Nanobody substitutions against a VLRF1 release factor domain

A helix leucine with an aspartate and two glutamates close by marks this site on the Actinobacteria/chloroflexi VLRF1 release factor domain-containing protein from Actinomycetes. The site also takes in a partly hydrophobic strand and the charged loop that follows it. The structures and binding outcomes described here are in silico predictions, and none has been measured.

Target sequence: MAQRIVEVAPERLDGWLERFEANNPGGEPQRVVNLERFDHSPLAVLLLRRGGYAVALAAEDGLLAHKVGSRHVQSRTAAGGWSQQRFARRRGNQADALVGAVQDHFVRILDGQPAPMALLVGGDKALAAEVLADPRLVHLTTLPSRAAYDIGDPKRSVLDETLRRSRRVRVTIEE

Starting nanobody (VHH): DVQLQASGGGSVQAGGSLRLSCVASQNIFSTYNSGWYRQVPGSQRERVALIFQEATDYAGSVEGRFTISRDNAKNSIYLQMNNLKPEDSAVYYCRAGRRKEYWGQGTQVTVSS

Numbering is sequential along each chain and follows no antibody scheme. In the starting design, CDR2 lies along target strand residues R31 to L35, while CDR1 and CDR3 meet the target helix at D14, L17, E18 and E21. Each variant makes one substitution in the incumbent, the best design so far, and is compared with it.

Taken alone, the A55->W variant is predicted to bind far less tightly than the incumbent. Binder A55, in CDR2, rests against target V32, V33, N34 and L35. With tryptophan there is no reliable pose, plausibly because an indole cannot fit where a methyl group sits so close to the strand.

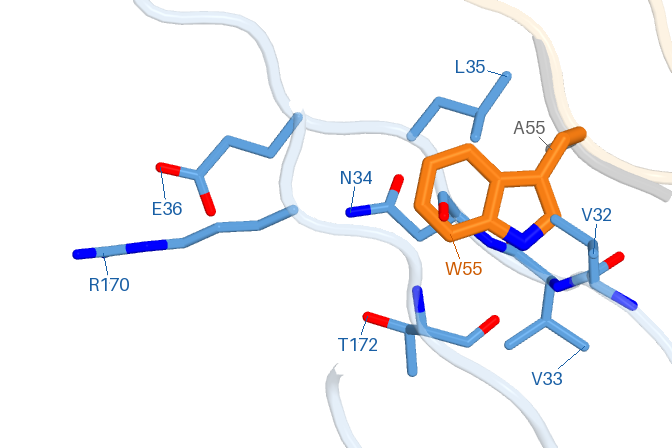
A55->W laid onto the earlier design's pose, with the old side chain gray, the new one orange and target residues, including V32 to L35, blue. Dashes in these pictures mark polar contacts in a single prediction; the description keeps to bonds found in a majority of the models.

In the calculation, E54->F appears to compromise binding. Binder E54, in CDR2, touches target R31 and V33 and makes a backbone-to-backbone hydrogen bond with target V32. Phenylalanine removes a like charge near target E174, yet the complex cannot be placed with confidence. A hydrophobic ring may be a poor substitute for an acid beside target R31.

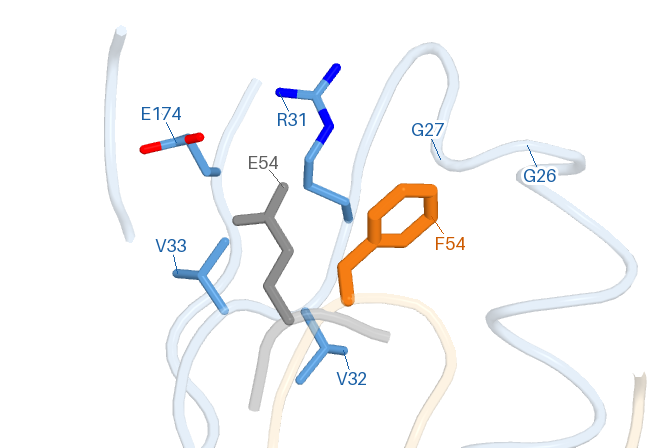
E54->F with target R31, V32, V33 and E174.

Versus the incumbent, the A55->Q variant is expected to be much the weaker binder. Glutamine is slimmer and more flexible than tryptophan, but it too yields no dependable pose. The space that alanine occupies against target V32 to L35 seems too tight for a longer, polar side chain.

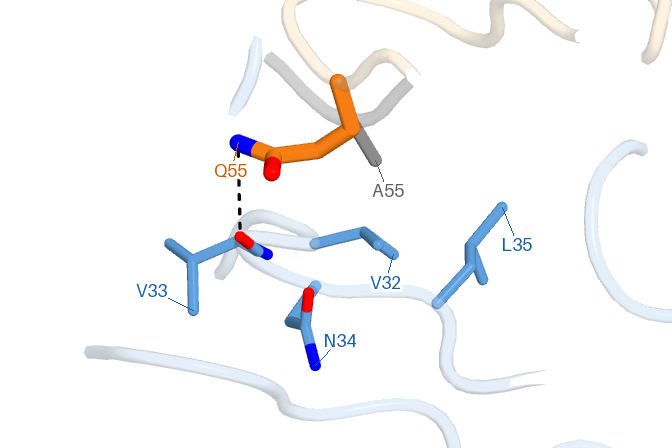
A55->Q with target V32, V33, N34 and L35.

E54->V weakens predicted binding. Valine keeps the contact with target V33 but loses both the contact with target R31 and the backbone hydrogen bond to target V32. Relief from the nearby charge of target E174 apparently does not repay those losses.

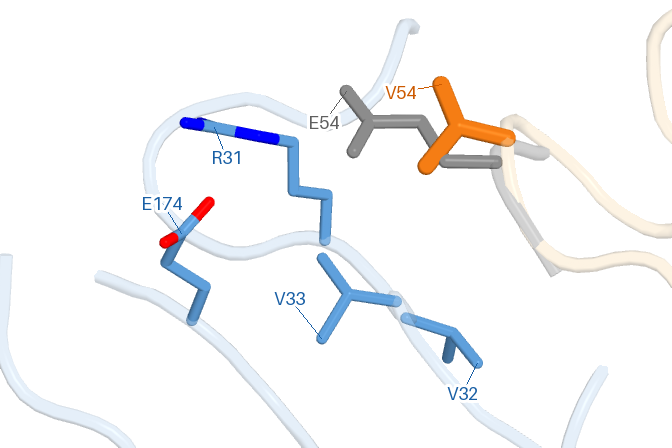
E54->V with target R31, V32, V33 and E174.

The D57->E variant is compared with the incumbent, and its computed binding is judged better. Binder D57, in CDR2, forms a salt bridge with target R37. Glutamate, one methylene longer, lies against both target L35 and R37, though without that bridge, and binder E54 gains a salt bridge to target R31. The extra reach may seat CDR2 better along the strand. D57->E is carried forward.

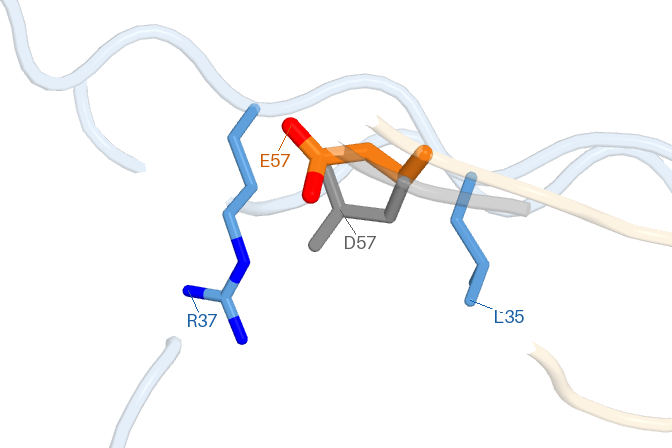
D57->E with target L35 and R37.

On its own, the L50->Y variant is modelled as binding far less tightly than the incumbent. Binder L50, in CDR2, only grazes target R37, and the tyrosine variant has no trustworthy pose. So slight a contact does not explain the loss, although a rigid phenol ring could crowd the interface.

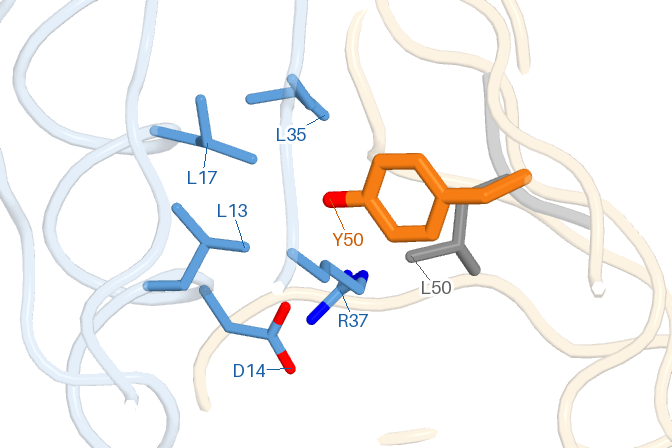
L50->Y with target L13, D14, L17, L35 and R37.

By the prediction, A55->M appears to compromise binding severely. Methionine still touches target V32, V33 and N34 but gives up L35. Binder Q53 loses its hydrogen bond to the target V32 backbone, and binder E54 its salt bridge to target R31. New contacts, including a hydrogen bond from binder Y37 to target D14, do not compensate. The larger side chain probably displaces CDR2.

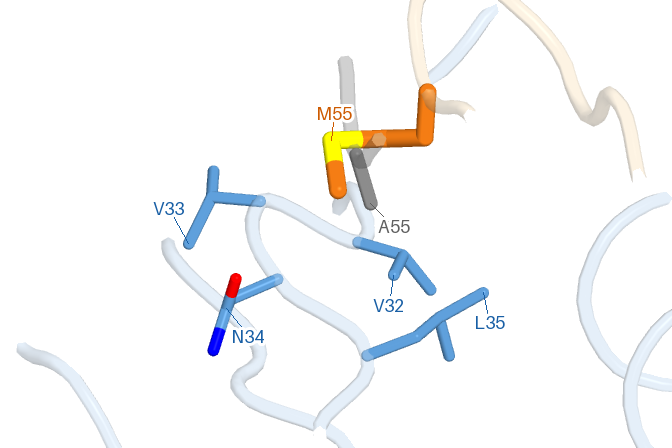
A55->M with target V32, V33, N34 and L35.

Against the incumbent, the G97->P variant is predicted to be a much weaker binder. Binder G97, in CDR3, just brushes target D14, whereas proline presses against it. Proline also restricts the backbone and removes an amide hydrogen, so it may distort the loop that presents arginines to the acidic helix.

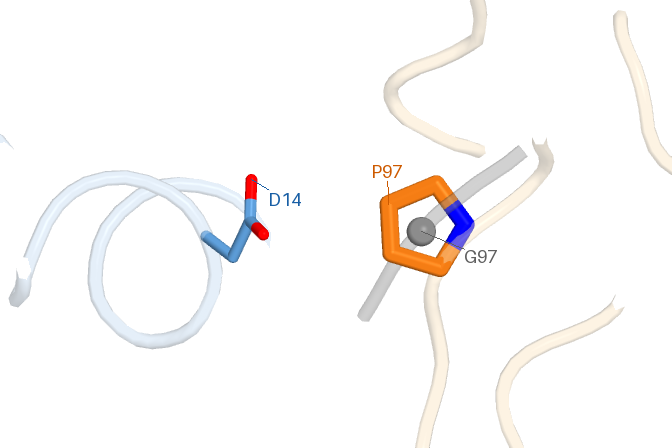
G97->P with target D14.

R98->D greatly weakens computed binding. Binder R98, in CDR3, lies against target E18, and the aspartate variant finds no convincing pose. Charge repulsion is the likely cause, since the substitution aims an acid at a helix already bearing target D14, E18 and E21.

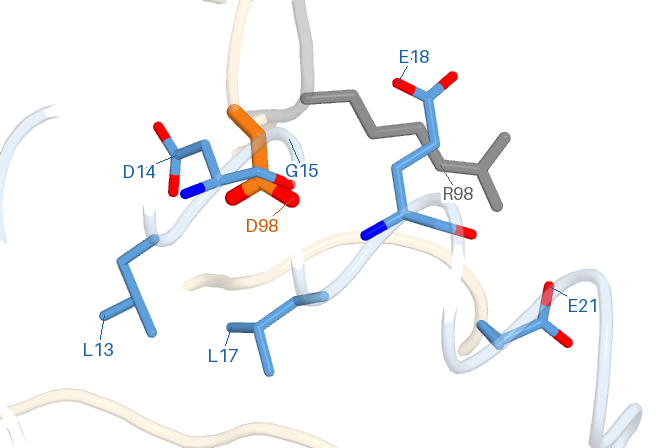
R98->D laid onto the earlier design's pose, with target D14, L17, E18 and E21.

The E54->D variant is assessed against the incumbent, and its predicted binding is about equivalent. Aspartate retains the salt bridge with target R31, the backbone hydrogen bond with target V32 and the contact with target V33, and is no longer close to target E174. Either acid seems to serve here, and the incumbent keeps E54.

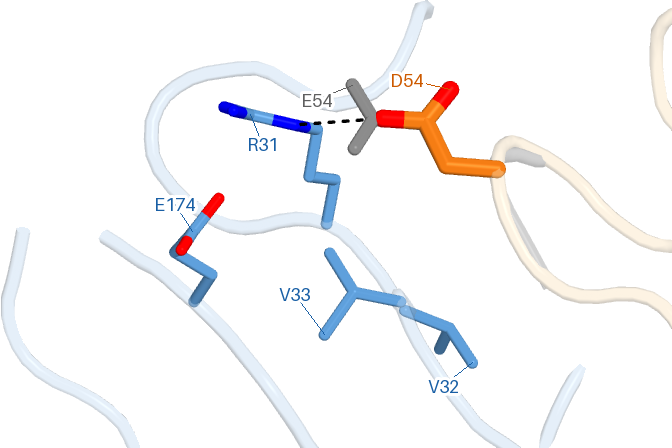
E54->D with target R31, V32, V33 and E174.

Taken alone, the F52->K variant is expected to bind far less tightly. Binder F52, in CDR2, spans target L17 on the helix and V32 on the strand. Lysine gives no reliable pose, presumably because it replaces a broad nonpolar ring with a charge that is costly to bury between these hydrophobic residues.

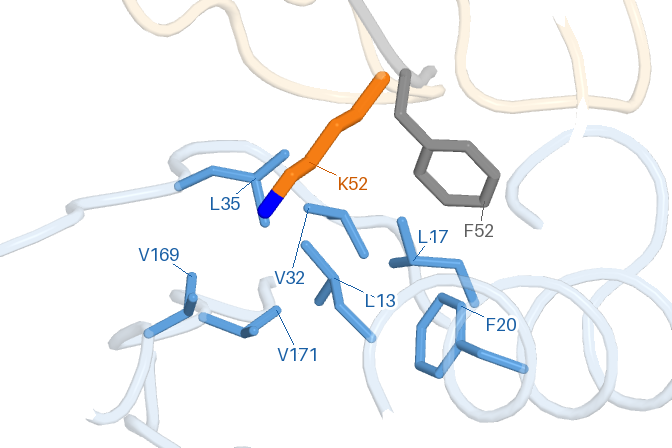
F52->K laid onto the earlier design's pose, with target L13, L17, F20, V32 and L35.

As modelled, A55->P appears to harm binding badly. Alanine's fit against target V32 to L35 gives way to an uncertain pose. Proline is compact, but its ring still adds bulk and constrains the backbone, and either effect could spoil the close approach to the strand.

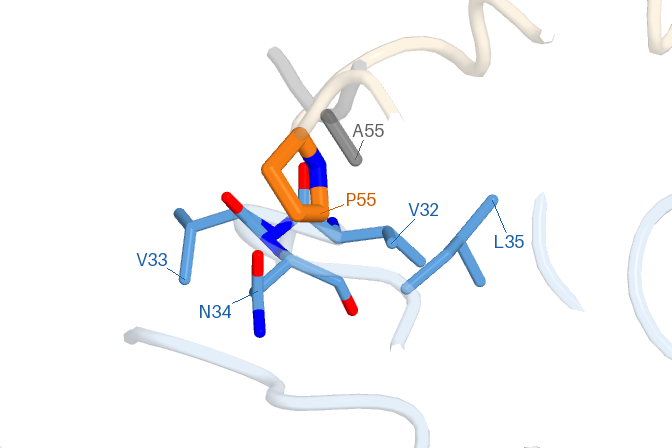
A55->P laid onto the earlier design's pose, with target V32, V33, N34 and L35.

Versus the incumbent, the Q53->V variant is computed to be much the weaker binder. In the incumbent, Q53 of CDR2 touches target F20 and hydrogen-bonds to the backbone of target V32. Valine is shorter, branched and has no polar side-chain group, which may be why no well-defined complex emerges.

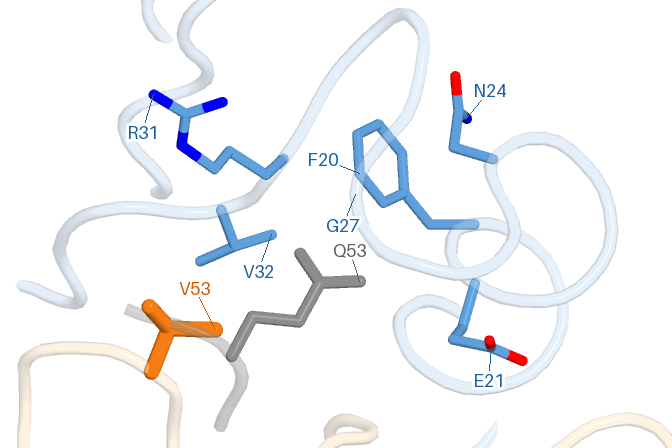
Q53->V with target F20, E21, R31 and V32.

N33->Y sharply weakens predicted binding. Binder N33, in CDR1, hydrogen-bonds to target D14 and rests on target L17, while tyrosine merely lies against D14. Binder R47 gains a salt bridge to target D14, but the bridges from binder E54 to target R31 and from binder R99 to target E18 disappear. The ring seems too large to settle against the leucine.

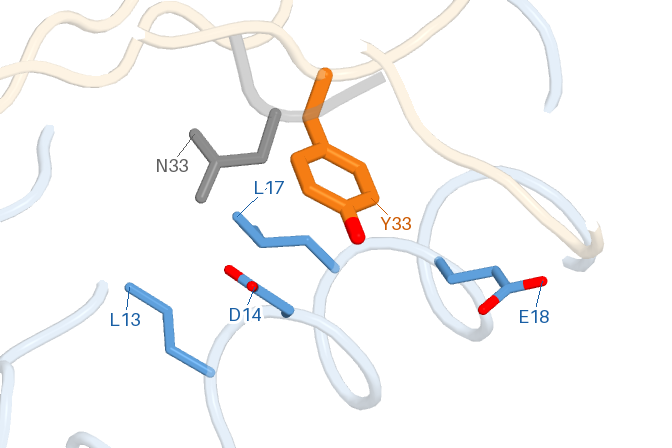
N33->Y with target L13, D14, L17 and E18.

The N33->V variant is weighed against the incumbent, and its computed binding is judged far better. Valine gives up the hydrogen bond to target D14 and nestles against target L17 and E18. In the binder framework, Y37 now hydrogen-bonds to target D14, and R47 reaches target L13 and the backbone of target P10. Some contacts go, including the salt bridge from binder E54 to target R31. A compact nonpolar side chain probably suits the leucine and lets the framework close on the helix. N33->V is carried forward with D57->E.

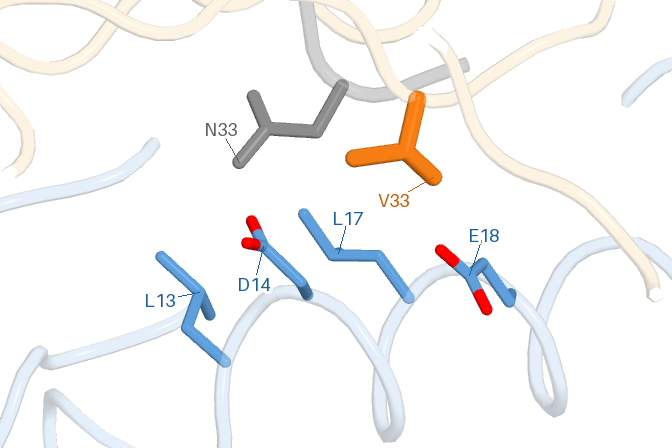
N33->V with target L13, D14, L17 and E18.

By itself, V33->A in the binder is predicted to give looser binding than the incumbent. Alanine keeps the contact with target L17 but no longer reaches target E18, and binder R95 loses its salt bridge to that glutamate. Valine's two extra methyl groups thus seem to fill useful space.

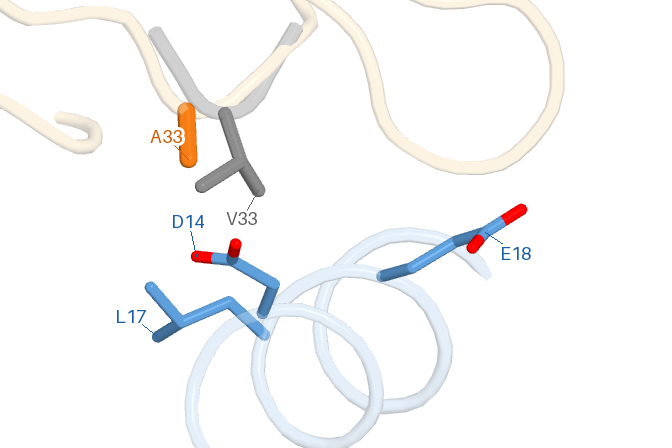
Binder V33->A with target D14, L17 and E18.

In the calculation, L50->M appears to compromise binding heavily. In the current incumbent, L50 sits against target L17. Methionine keeps that contact and adds target L35, but the hydrogen bonds from binder Y37 to target D14 and from binder R47 to target P10 vanish, as does the contact of binder V33 with target E18. The longer chain may shift the binder on the helix.

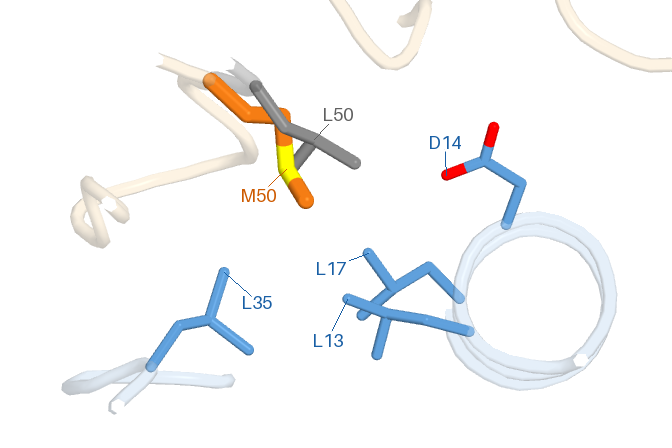
L50->M with target L13, D14, L17 and L35.

Versus the incumbent, the T56->W variant is expected to be about as good a binder. At this CDR2 position, threonine and tryptophan alike only skim target L35, which suggests that the added bulk stays largely outside the interface. A new salt bridge from binder R98 to target E21 brings no clear benefit, and the incumbent keeps T56.

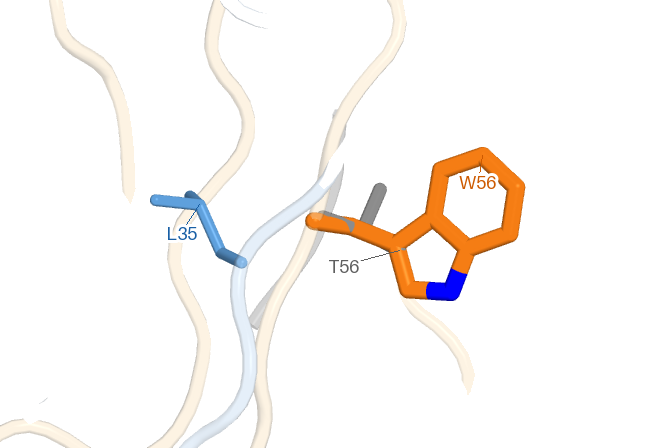
T56->W with target L35.

The best design overall carries N33->V and D57->E. It has a confidently modelled interface and is predicted to bind far better than the starting nanobody.

Final sequence: DVQLQASGGGSVQAGGSLRLSCVASQNIFSTYVSGWYRQVPGSQRERVALIFQEATEYAGSVEGRFTISRDNAKNSIYLQMNNLKPEDSAVYYCRAGRRKEYWGQGTQVTVSS

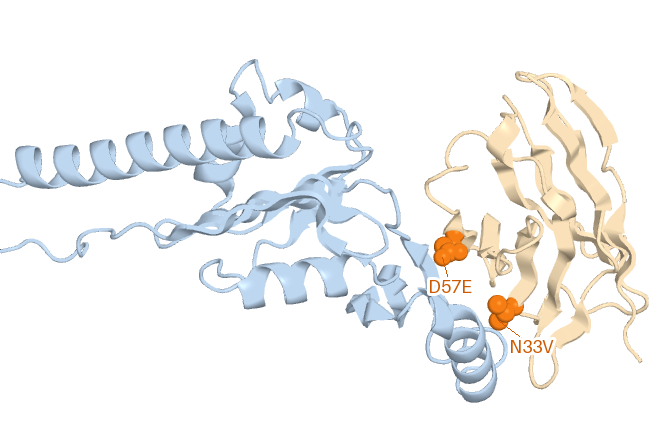
The whole final complex, with the target pale blue, the binder pale orange and the side chains changed by N33->V and D57->E as orange spheres.

The predictions favor a closely fitted hydrophobic cluster around target L17, made of binder V33, L50 and F52. Binder position 33 does best with valine, ahead of polar asparagine, smaller alanine and bulky tyrosine. Position 50 prefers leucine to methionine or tyrosine, and position 52 prefers its aromatic ring to lysine. Around this cluster, binder Y37 and R47 supply hydrogen bonds, and binder R95 pairs with target D14 and E18. In CDR3, an acid at 98 and proline at 97 are best avoided.

Along the target strand, the predictions favor a hydrogen-bonding glutamine at binder position 53, a small alanine at 55, and a glutamate at 57 that reaches target L35 and, in the final model, forms a salt bridge with target R37. Position 54 fares better with an acid than with a hydrophobic residue, although its salt bridge is absent from the final design. Extra bulk is tolerated at the peripheral position 56 but is best kept away from 55, where every replacement tried greatly weakens predicted binding.